# Side-chain swaps in an Fv against NAD(P)H-quinone oxidoreductase subunit I

The starting design is an antibody Fv whose heavy chain (HC) and light chain (LC) sit across a patch of helices and loops on the target. That target is NAD(P)H-quinone oxidoreductase subunit I from Bacillota (annotated as chloroplastic), or possibly one domain of it.

Target: MNIVKIEFDRCKECHYCVKFCPKKILVNGEKINKQGYYTPIVTNMEECIACGTCARVCPEGAIEVMKDVLE

Starting design: VH: EVQLVESGGGLVQPGGSLRLSCAASGFTSDVSLTNWVRQAPGKGLEWVGQIKIAGDYSTTHYAESVKGRFTISRDDSKNSLYLQMNSLKTEDTAVYYCAREVVERGELVEYWGQGTTVTVSS VL: DIVMTQTPLSLSVTPGQPASISCKSSQSLLEHNGNTWLNWVLQKPGQSPQRLIYEVSKRASGVPDRFSGSGSGTDFTLKISRVEAEDVGVYYCMQWTKLVTFGQGTKLEIK

This is the structural model for those sequences.
């Protein structure tokens, strides 16, 4: 299973990860982090292809992508 | 040193086909969104289609006016994108540009090529 | 889908005077808790288009600060505080919230 982890308090709400996700599984969230920014959430984690796009475009380094994680 | 260069334009009869190229150089990211945009003589800009590239994965979308006739593809060995245009109509006469959105150092950057001219006439 | 409507379609401006261009979208470009993906693009005579403004109000690199963008929702404005001869060309607003659409263009000329 592929996993996207978002460091909640690092995000500054640029939403490049939302715009550039090829599977469109990242959306604007409703929770505000410690810096006062809305953070993205993952809607359909099972559709993640572990392309790393979201991590590469994040200016804050807030996103980690893990491929083929066993639960 | 980053460049986009379109090529492959020319004169073609209605019903014909043509393949345009968008050659890229100097790009360091394998994540991009590239649009094909056209401009008919004396008219404004019109979106034709896009390819969103994420490593080995890509998705394409097209304007209704060209859907089913135009296809965007990639050739990573030549750092190029192609616009295959089939069943061409006189209303497809335009200058065709490729325009690319990338994120560089935390900022959105946009590059345009110089354009290539397609003339469809009988 | 999203129609972008520019006004005016043509401007004739004396050098040193301000200019203002309006762009209206047929539906809101404001995403919940998100950016508004609205750009302004300039095409100078005989040249390719080039980006001036992105995300409503951010100037692209190398764009003079006499250019400013503003607006939200459906109503957007590009302002040039003092028009110079090099500013001639056609200005387009462009949304890329849902696919991509351009306004009709506004031709700016020097009087």
């Amino acid at each position: 299973m592929n996993i996207v982890k978002i460091e909640f308090d690092r995000c500054k709400e640029c939403h490049y990860c939302v715009k550039f996700c090829p599977k469109k599984i990242l959306v604007n969230g409703e929770k505000i982090n410690k810096q006062g920014y809305y953070t993205p959430i993952v809607t359909n984690m099972e559709e993640c292809i572990a392309c790393g796009t979201c991590a590469r475009v994040c200016p804050e380094g807030a996103i980690e992508v893990m491929k083929d994680v066993l639960e | 040193e980053v460049q986009l260069v379109e090529s492959g334009g020319g004169l073609v009869q209605p019903g014909g086909s043509l393949r345009l190229s968008c050659a890229a150089s100097g790009f360091t990211s394998d994540v991009s969104l590239t649009n094909w945009v056209r401009q008919a003589p004396g008219k404004g800009l019109e979106w034709v289609g896009q390819i969103k590239i994420a490593g080995d994965y890509s998705t394409t979308h097209y304007a209704e006016s060209v859907k089913g006739r135009f296809t965007i593809s990639r050739d990573d060995s030549k750092n190029s994108l192609y616009l295959q245009m089939n069943s061409l109509k006189t209303e497809d006469t335009a200058v065709y540009y490729c325009a690319r959105e990338v994120v560089e150092r935390g900022e959105l950057v946009e590059y345009w090529g110089q354009g290539t001219t397609v003339t469809v006439s009988s | 889908d999203i129609v972008m409507t520019q006004t005016p379609l043509s401007l004739s401006v004396t050098p040193g005077q301000p200019a203002s261009i309006s762009c209206k979208s047929s539906q809101s470009l404001l995403e919940h808790n998100g950016n508004t993906w609205l750009n302004w693009v300039l095409q100078k005579p005989g040249q390719s288009p080039q980006r001036l403004i992105y995300e409503v109000s951010k100037r692209a690199s190398g764009v003079p600060d006499r250019f400013s963008g503003s607006g939200s929702g459906t109503d957007f404005t590009l302002k040039i505080s003092r028009v110079e001869a090099e500013d001639v060309g056609v200005y387009y607003c462009m949304q890329w919230t849902k696919l991509v659409t351009f306004g009709q263009g506004t031709k700016l000329e020097i009087k």

All structures and binding changes here are computed, and none has been checked by experiment. Numbering is sequential along each chain, and residues without an HC or LC label belong to the target.

HC Val31, HC Val103 and HC Leu108 together cover a hydrophobic surface around Tyr16, Phe20 and Val57. HC Ala54 and HC Tyr57 rest on Pro22, and HC Asp30 forms a salt bridge with Arg56. LC Trp37 and LC Trp96 lie against Lys19. Each candidate is made from the baseline, the best design so far, and compared with it.

## 1. HC Gly106Leu + LC Glu55Phe

Applied to the baseline, HC Gly106Leu + LC Glu55Phe is predicted to disfavor binding. HC Gly106 only grazes Tyr16 and Pro59, while LC Glu55 makes a hydrogen bond to Tyr16 that a phenylalanine side chain cannot. The candidate has no reliable pose, so neither swap can be singled out.

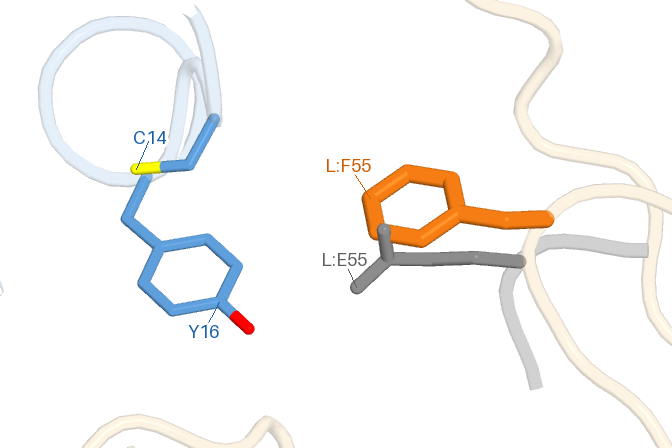
LC Glu55Phe near Cys14 and Tyr16, with the old side chain gray, the new one orange and target residues blue. In every panel, a dashed line is a polar contact in that particular model; a bond that most other predictions lack is treated as absent in the text.

## 2. HC Leu108Tyr

The HC Leu108Tyr variant loses a great deal of predicted affinity. The leucine packs against Tyr16 and Phe20. The variant cannot be placed with confidence, but a larger, rigid ring with a polar tip may fit poorly against these aromatics.

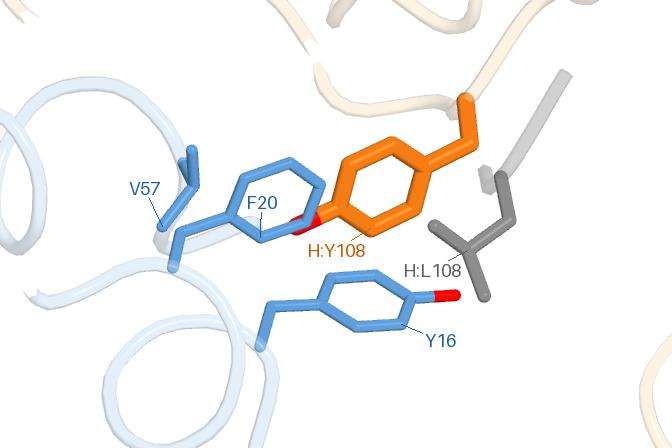
HC Leu108Tyr beside Tyr16, Phe20 and Val57.

## 3. LC Gly34Ala + LC Trp37Tyr

Put simply, LC Gly34Ala + LC Trp37Tyr is expected to make the binder stick less tightly. LC Gly34 brushes His15 and Asn28, and LC Trp37 spans His15, Tyr16 and Lys19. A smaller ring may cover that stretch less well, although the new pose is uncertain and the alanine could also matter.

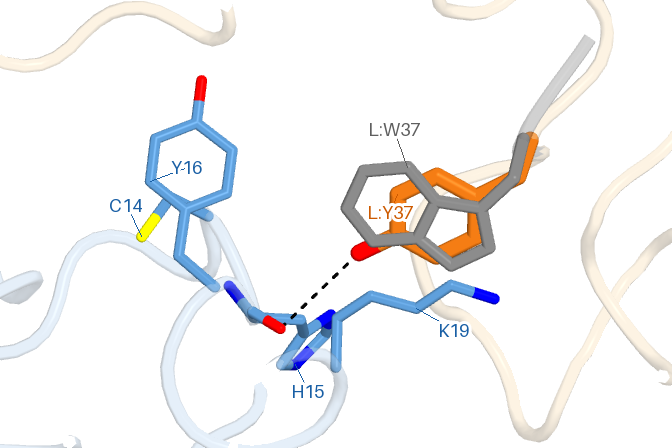
LC Trp37Tyr with His15, Tyr16 and Lys19.

## 4. LC Asn33Trp + LC Trp37Phe

The LC Asn33Trp + LC Trp37Phe pair sharply reduces modelled affinity. It removes an asparagine that hydrogen-bonds to the Gly29 backbone and touches Tyr38, and again shrinks the ring at LC 37. Either loss could contribute, and no dependable pose is available to explain the drop.

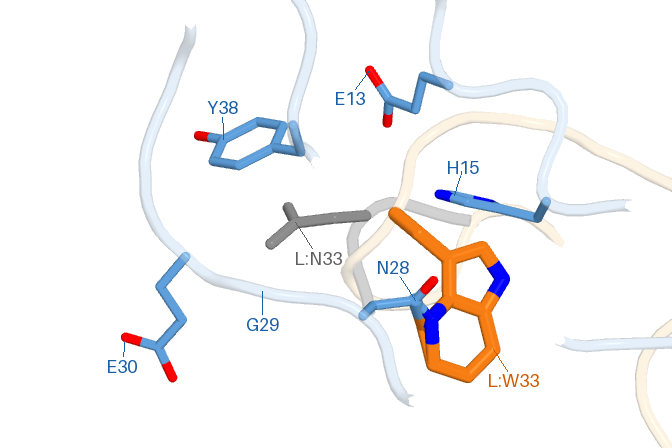
LC Asn33Trp near Asn28, Gly29 and Tyr38.

## 5. HC Leu33Ile + LC Lys98Asp

Here HC Leu33Ile + LC Lys98Asp raises predicted binding. The isoleucine settles against Phe20, which the leucine hardly reaches. LC Lys98 has no stable partner, whereas the aspartate forms a salt bridge with Lys24. LC Thr97 also gains a backbone hydrogen bond to Lys19. Closer packing and complementary charge may both help, and both swaps enter the baseline.

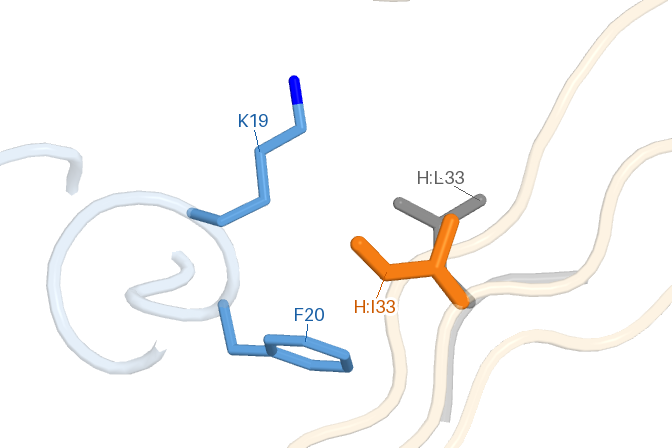
HC Leu33Ile beside Lys19 and Phe20.

## 6. HC Asp30Tyr

Applied to the baseline, HC Asp30Tyr is computed to be about binding-neutral. The salt bridge with Arg56 gives way to tyrosine packing against the same arginine, apparently an even trade. The baseline keeps its aspartate.

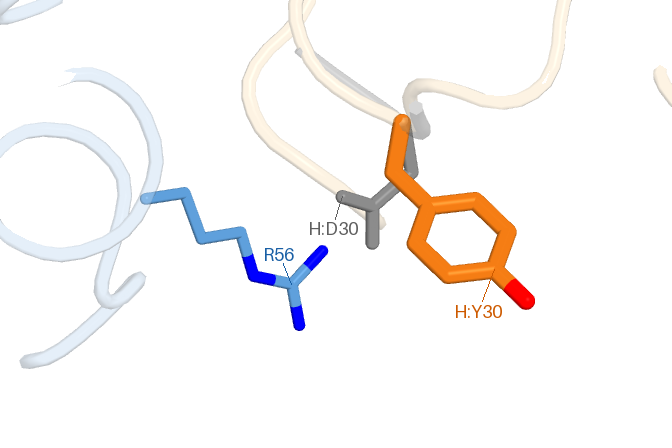
HC Asp30Tyr next to Arg56.

## 7. LC His32Ser + LC Gly34Thr

The LC His32Ser + LC Gly34Thr variant gains predicted affinity. Direct contacts explain little: the serine gives up the histidine's backbone hydrogen bond to Asn28 and its packing against Glu30, and the threonine only skims His15 and Val18. However, LC Asn33 gains a hydrogen bond to Asn28, and LC Asn35 gains bonds to Cys14 and His15, suggesting that the loop seats better. Both swaps are carried forward.

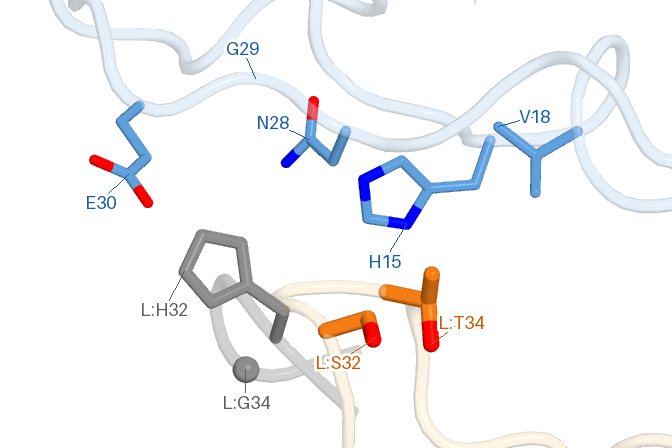
LC His32Ser + LC Gly34Thr with His15, Val18, Asn28 and Glu30.

## 8. HC Ala54Leu + LC Asp98Leu

HC Ala54Leu + LC Asp98Leu is expected to make the binder stick far less tightly. At HC 54, the larger side chain keeps Pro22 but trades Cys51 for Thr53, and HC Tyr57 loses its contact with Lys23. LC Leu98 gives up the Lys24 salt bridge and finds no replacement. Crowding and the lost charge pair are both plausible causes.

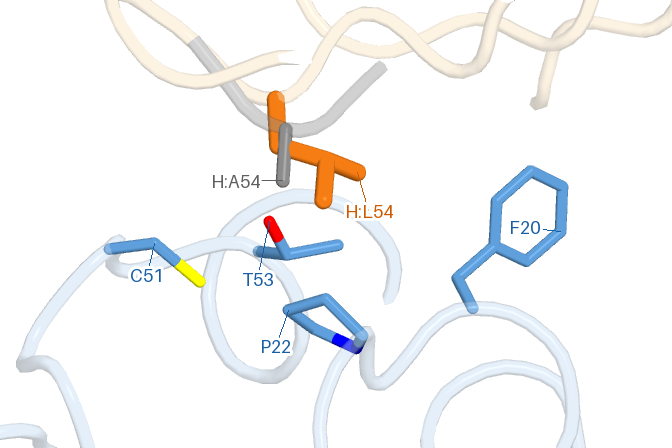
HC Ala54Leu near Pro22, Cys51 and Thr53.

## 9. HC Lys52Val

The HC Lys52Val swap is roughly neutral for modelled affinity. The lysine's hydrogen bond to the Lys19 backbone disappears, as does the bond from the LC Trp96 backbone to Lys19. Valine instead rests on Pro22, which may compensate. The baseline retains the lysine.

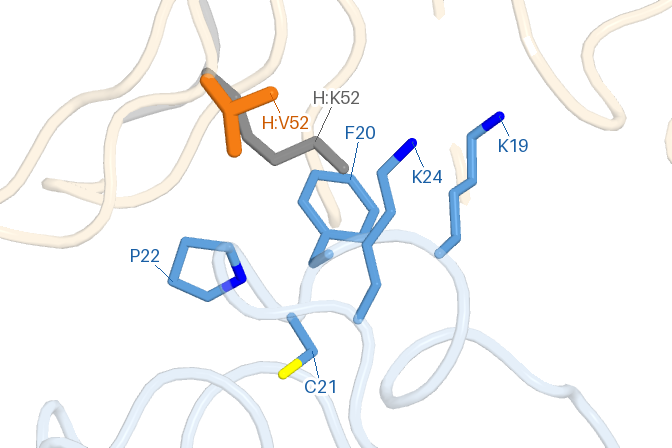
HC Lys52Val with Lys19, Phe20 and Pro22.

## 10. LC Trp96Asp

Here LC Trp96Asp raises computed binding. The tryptophan lies against Lys19 and hydrogen-bonds to it through the backbone, while the aspartate forms a salt bridge with it. HC Gly106 gains a backbone hydrogen bond to Tyr16, though LC Asn33 and LC Asn35 lose theirs to Asn28 and His15. Pairing the lysine's charge seems worth more at this position than covering it with a ring. The swap joins the baseline.

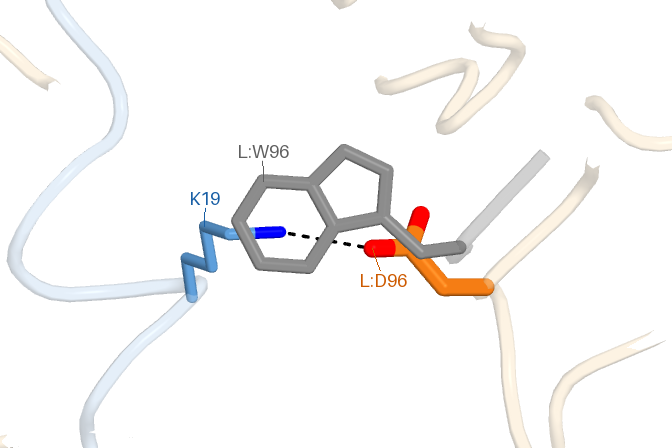
LC Trp96Asp next to Lys19.

## 11. HC Glu101Phe + HC Val103Phe

Applied to the baseline, HC Glu101Phe + HC Val103Phe is predicted to disfavor binding strongly. HC Glu101 also forms a salt bridge with Lys19, which phenylalanine replaces with packing alone. HC Phe103 keeps Tyr16 and Val57 but exchanges Phe20 for Pro59, and HC Gly106 loses its bond to Tyr16. The cost could come from lost charge, added bulk or both.

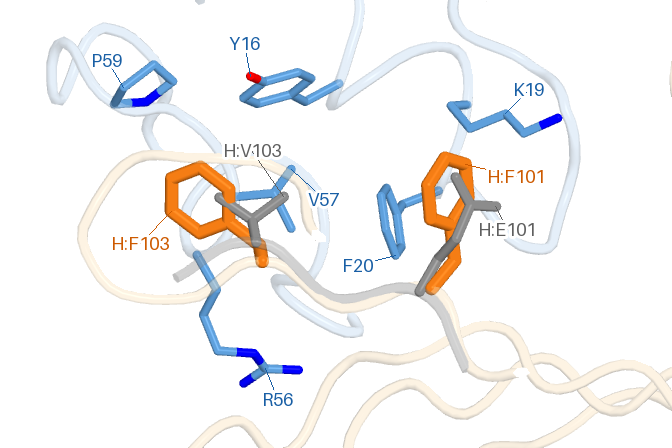
HC Glu101Phe + HC Val103Phe with Tyr16, Lys19, Phe20, Val57 and Pro59.

## 12. HC Val103Ile

The HC Val103Ile variant loses predicted affinity. Both side chains touch Tyr16, Phe20 and Val57, and LC Asn33 and LC Asn35 even regain their backbone hydrogen bonds, so the contacts do not explain the loss. The site may have little room beyond a valine.

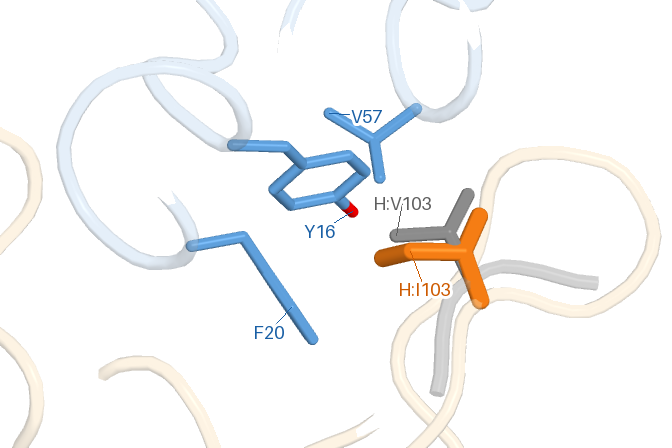
HC Val103Ile among Tyr16, Phe20 and Val57.

## 13. HC Asp30Gln + HC Gly106Met

Put simply, HC Asp30Gln + HC Gly106Met loosens the binder's modelled grip. The Arg56 salt bridge becomes a hydrogen bond. Methionine reaches Pro59, but the glycine's backbone bond to Tyr16 is lost, while LC Asn35 regains its own to His15. Since HC 30 tolerates an uncharged tyrosine, losing the flexible glycine may be the greater cost, although no candidate isolates it.

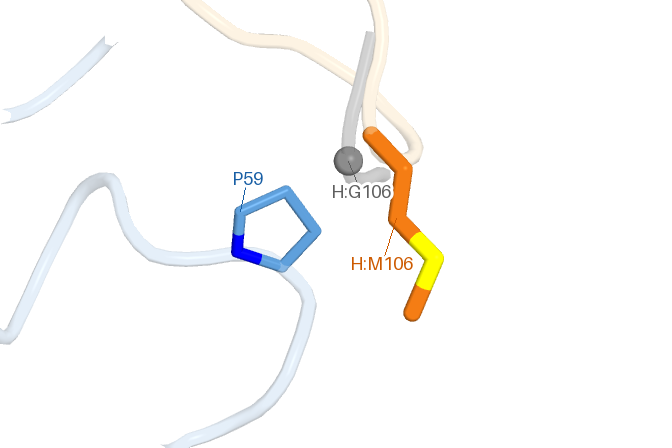
HC Gly106Met beside Pro59.

## 14. HC Ile33Arg + LC Asn35Ser

The HC Ile33Arg + LC Asn35Ser pair reduces predicted affinity. Arginine keeps the isoleucine's packing against Lys19 and Phe20 but brings a positive charge close to the lysine. Serine keeps the asparagine's His15 contacts and adds hydrogen bonds to Cys14 and His15. Charge repulsion therefore looks the likelier cause.

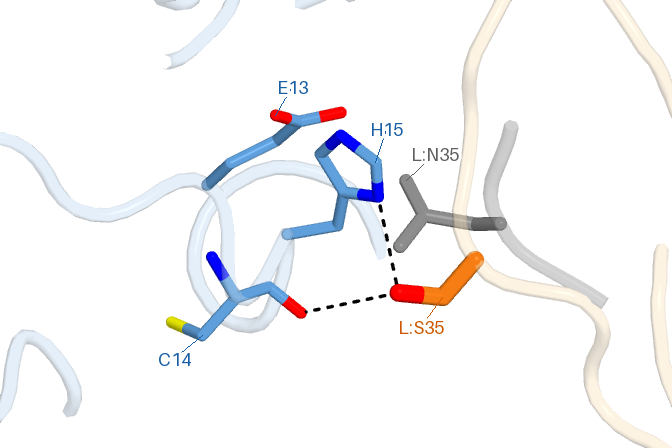
LC Asn35Ser near Glu13, Cys14 and His15, with the old binder laid onto the new pose.

## 15. HC Ile33Lys

Here HC Ile33Lys greatly lowers computed binding. Like arginine, lysine puts a positive charge near Lys19, and it also loses the packing against Lys19 and Phe20. This single swap supports the inference that the position suits a nonpolar side chain, and the isoleucine stays.

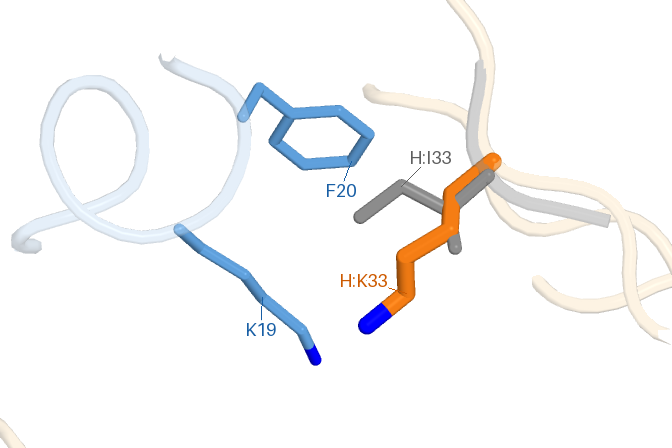
HC Ile33Lys beside Lys19 and Phe20.

## The resulting design and what the target wants

Candidate 10 is the best overall, with a confidently modelled interface and far better predicted binding than the start. It carries HC Leu33Ile + LC His32Ser + LC Gly34Thr + LC Trp96Asp + LC Lys98Asp.

Final design: VH: EVQLVESGGGLVQPGGSLRLSCAASGFTSDVSITNWVRQAPGKGLEWVGQIKIAGDYSTTHYAESVKGRFTISRDDSKNSLYLQMNSLKTEDTAVYYCAREVVERGELVEYWGQGTTVTVSS VL: DIVMTQTPLSLSVTPGQPASISCKSSQSLLESNTNTWLNWVLQKPGQSPQRLIYEVSKRASGVPDRFSGSGSGTDFTLKISRVEAEDVGVYYCMQDTDLVTFGQGTKLEIK

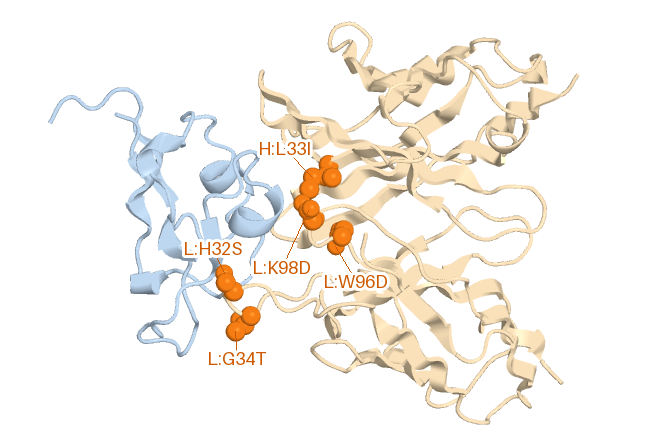
The whole final complex, with the target pale blue, the binder pale orange and side chains that differ from the start as orange spheres.

The predictions favor acidic side chains around Lys19, supplied by LC Asp96 and HC Glu101. Aspartate at LC 98 may help too, but it is never varied alone, and its Lys24 salt bridge is not among the final model's main contacts.

On the Tyr16, Phe20 and Val57 surface, they favor closely fitted aliphatic side chains: isoleucine at HC 33, valine at HC 103 and leucine at HC 108. Paired swaps suggest, less firmly, keeping HC Ala54 and HC Gly106 small, LC Trp37 broad, and the LC 32–35 loop polar enough to hydrogen-bond around His15. HC 30 and HC 52 can each trade a polar contact for packing.

The changes to avoid, on these predictions, are positive charge at HC 33, extra bulk at HC 103 or HC 108 and, probably, hydrophobic replacements for the acids facing the target's lysines.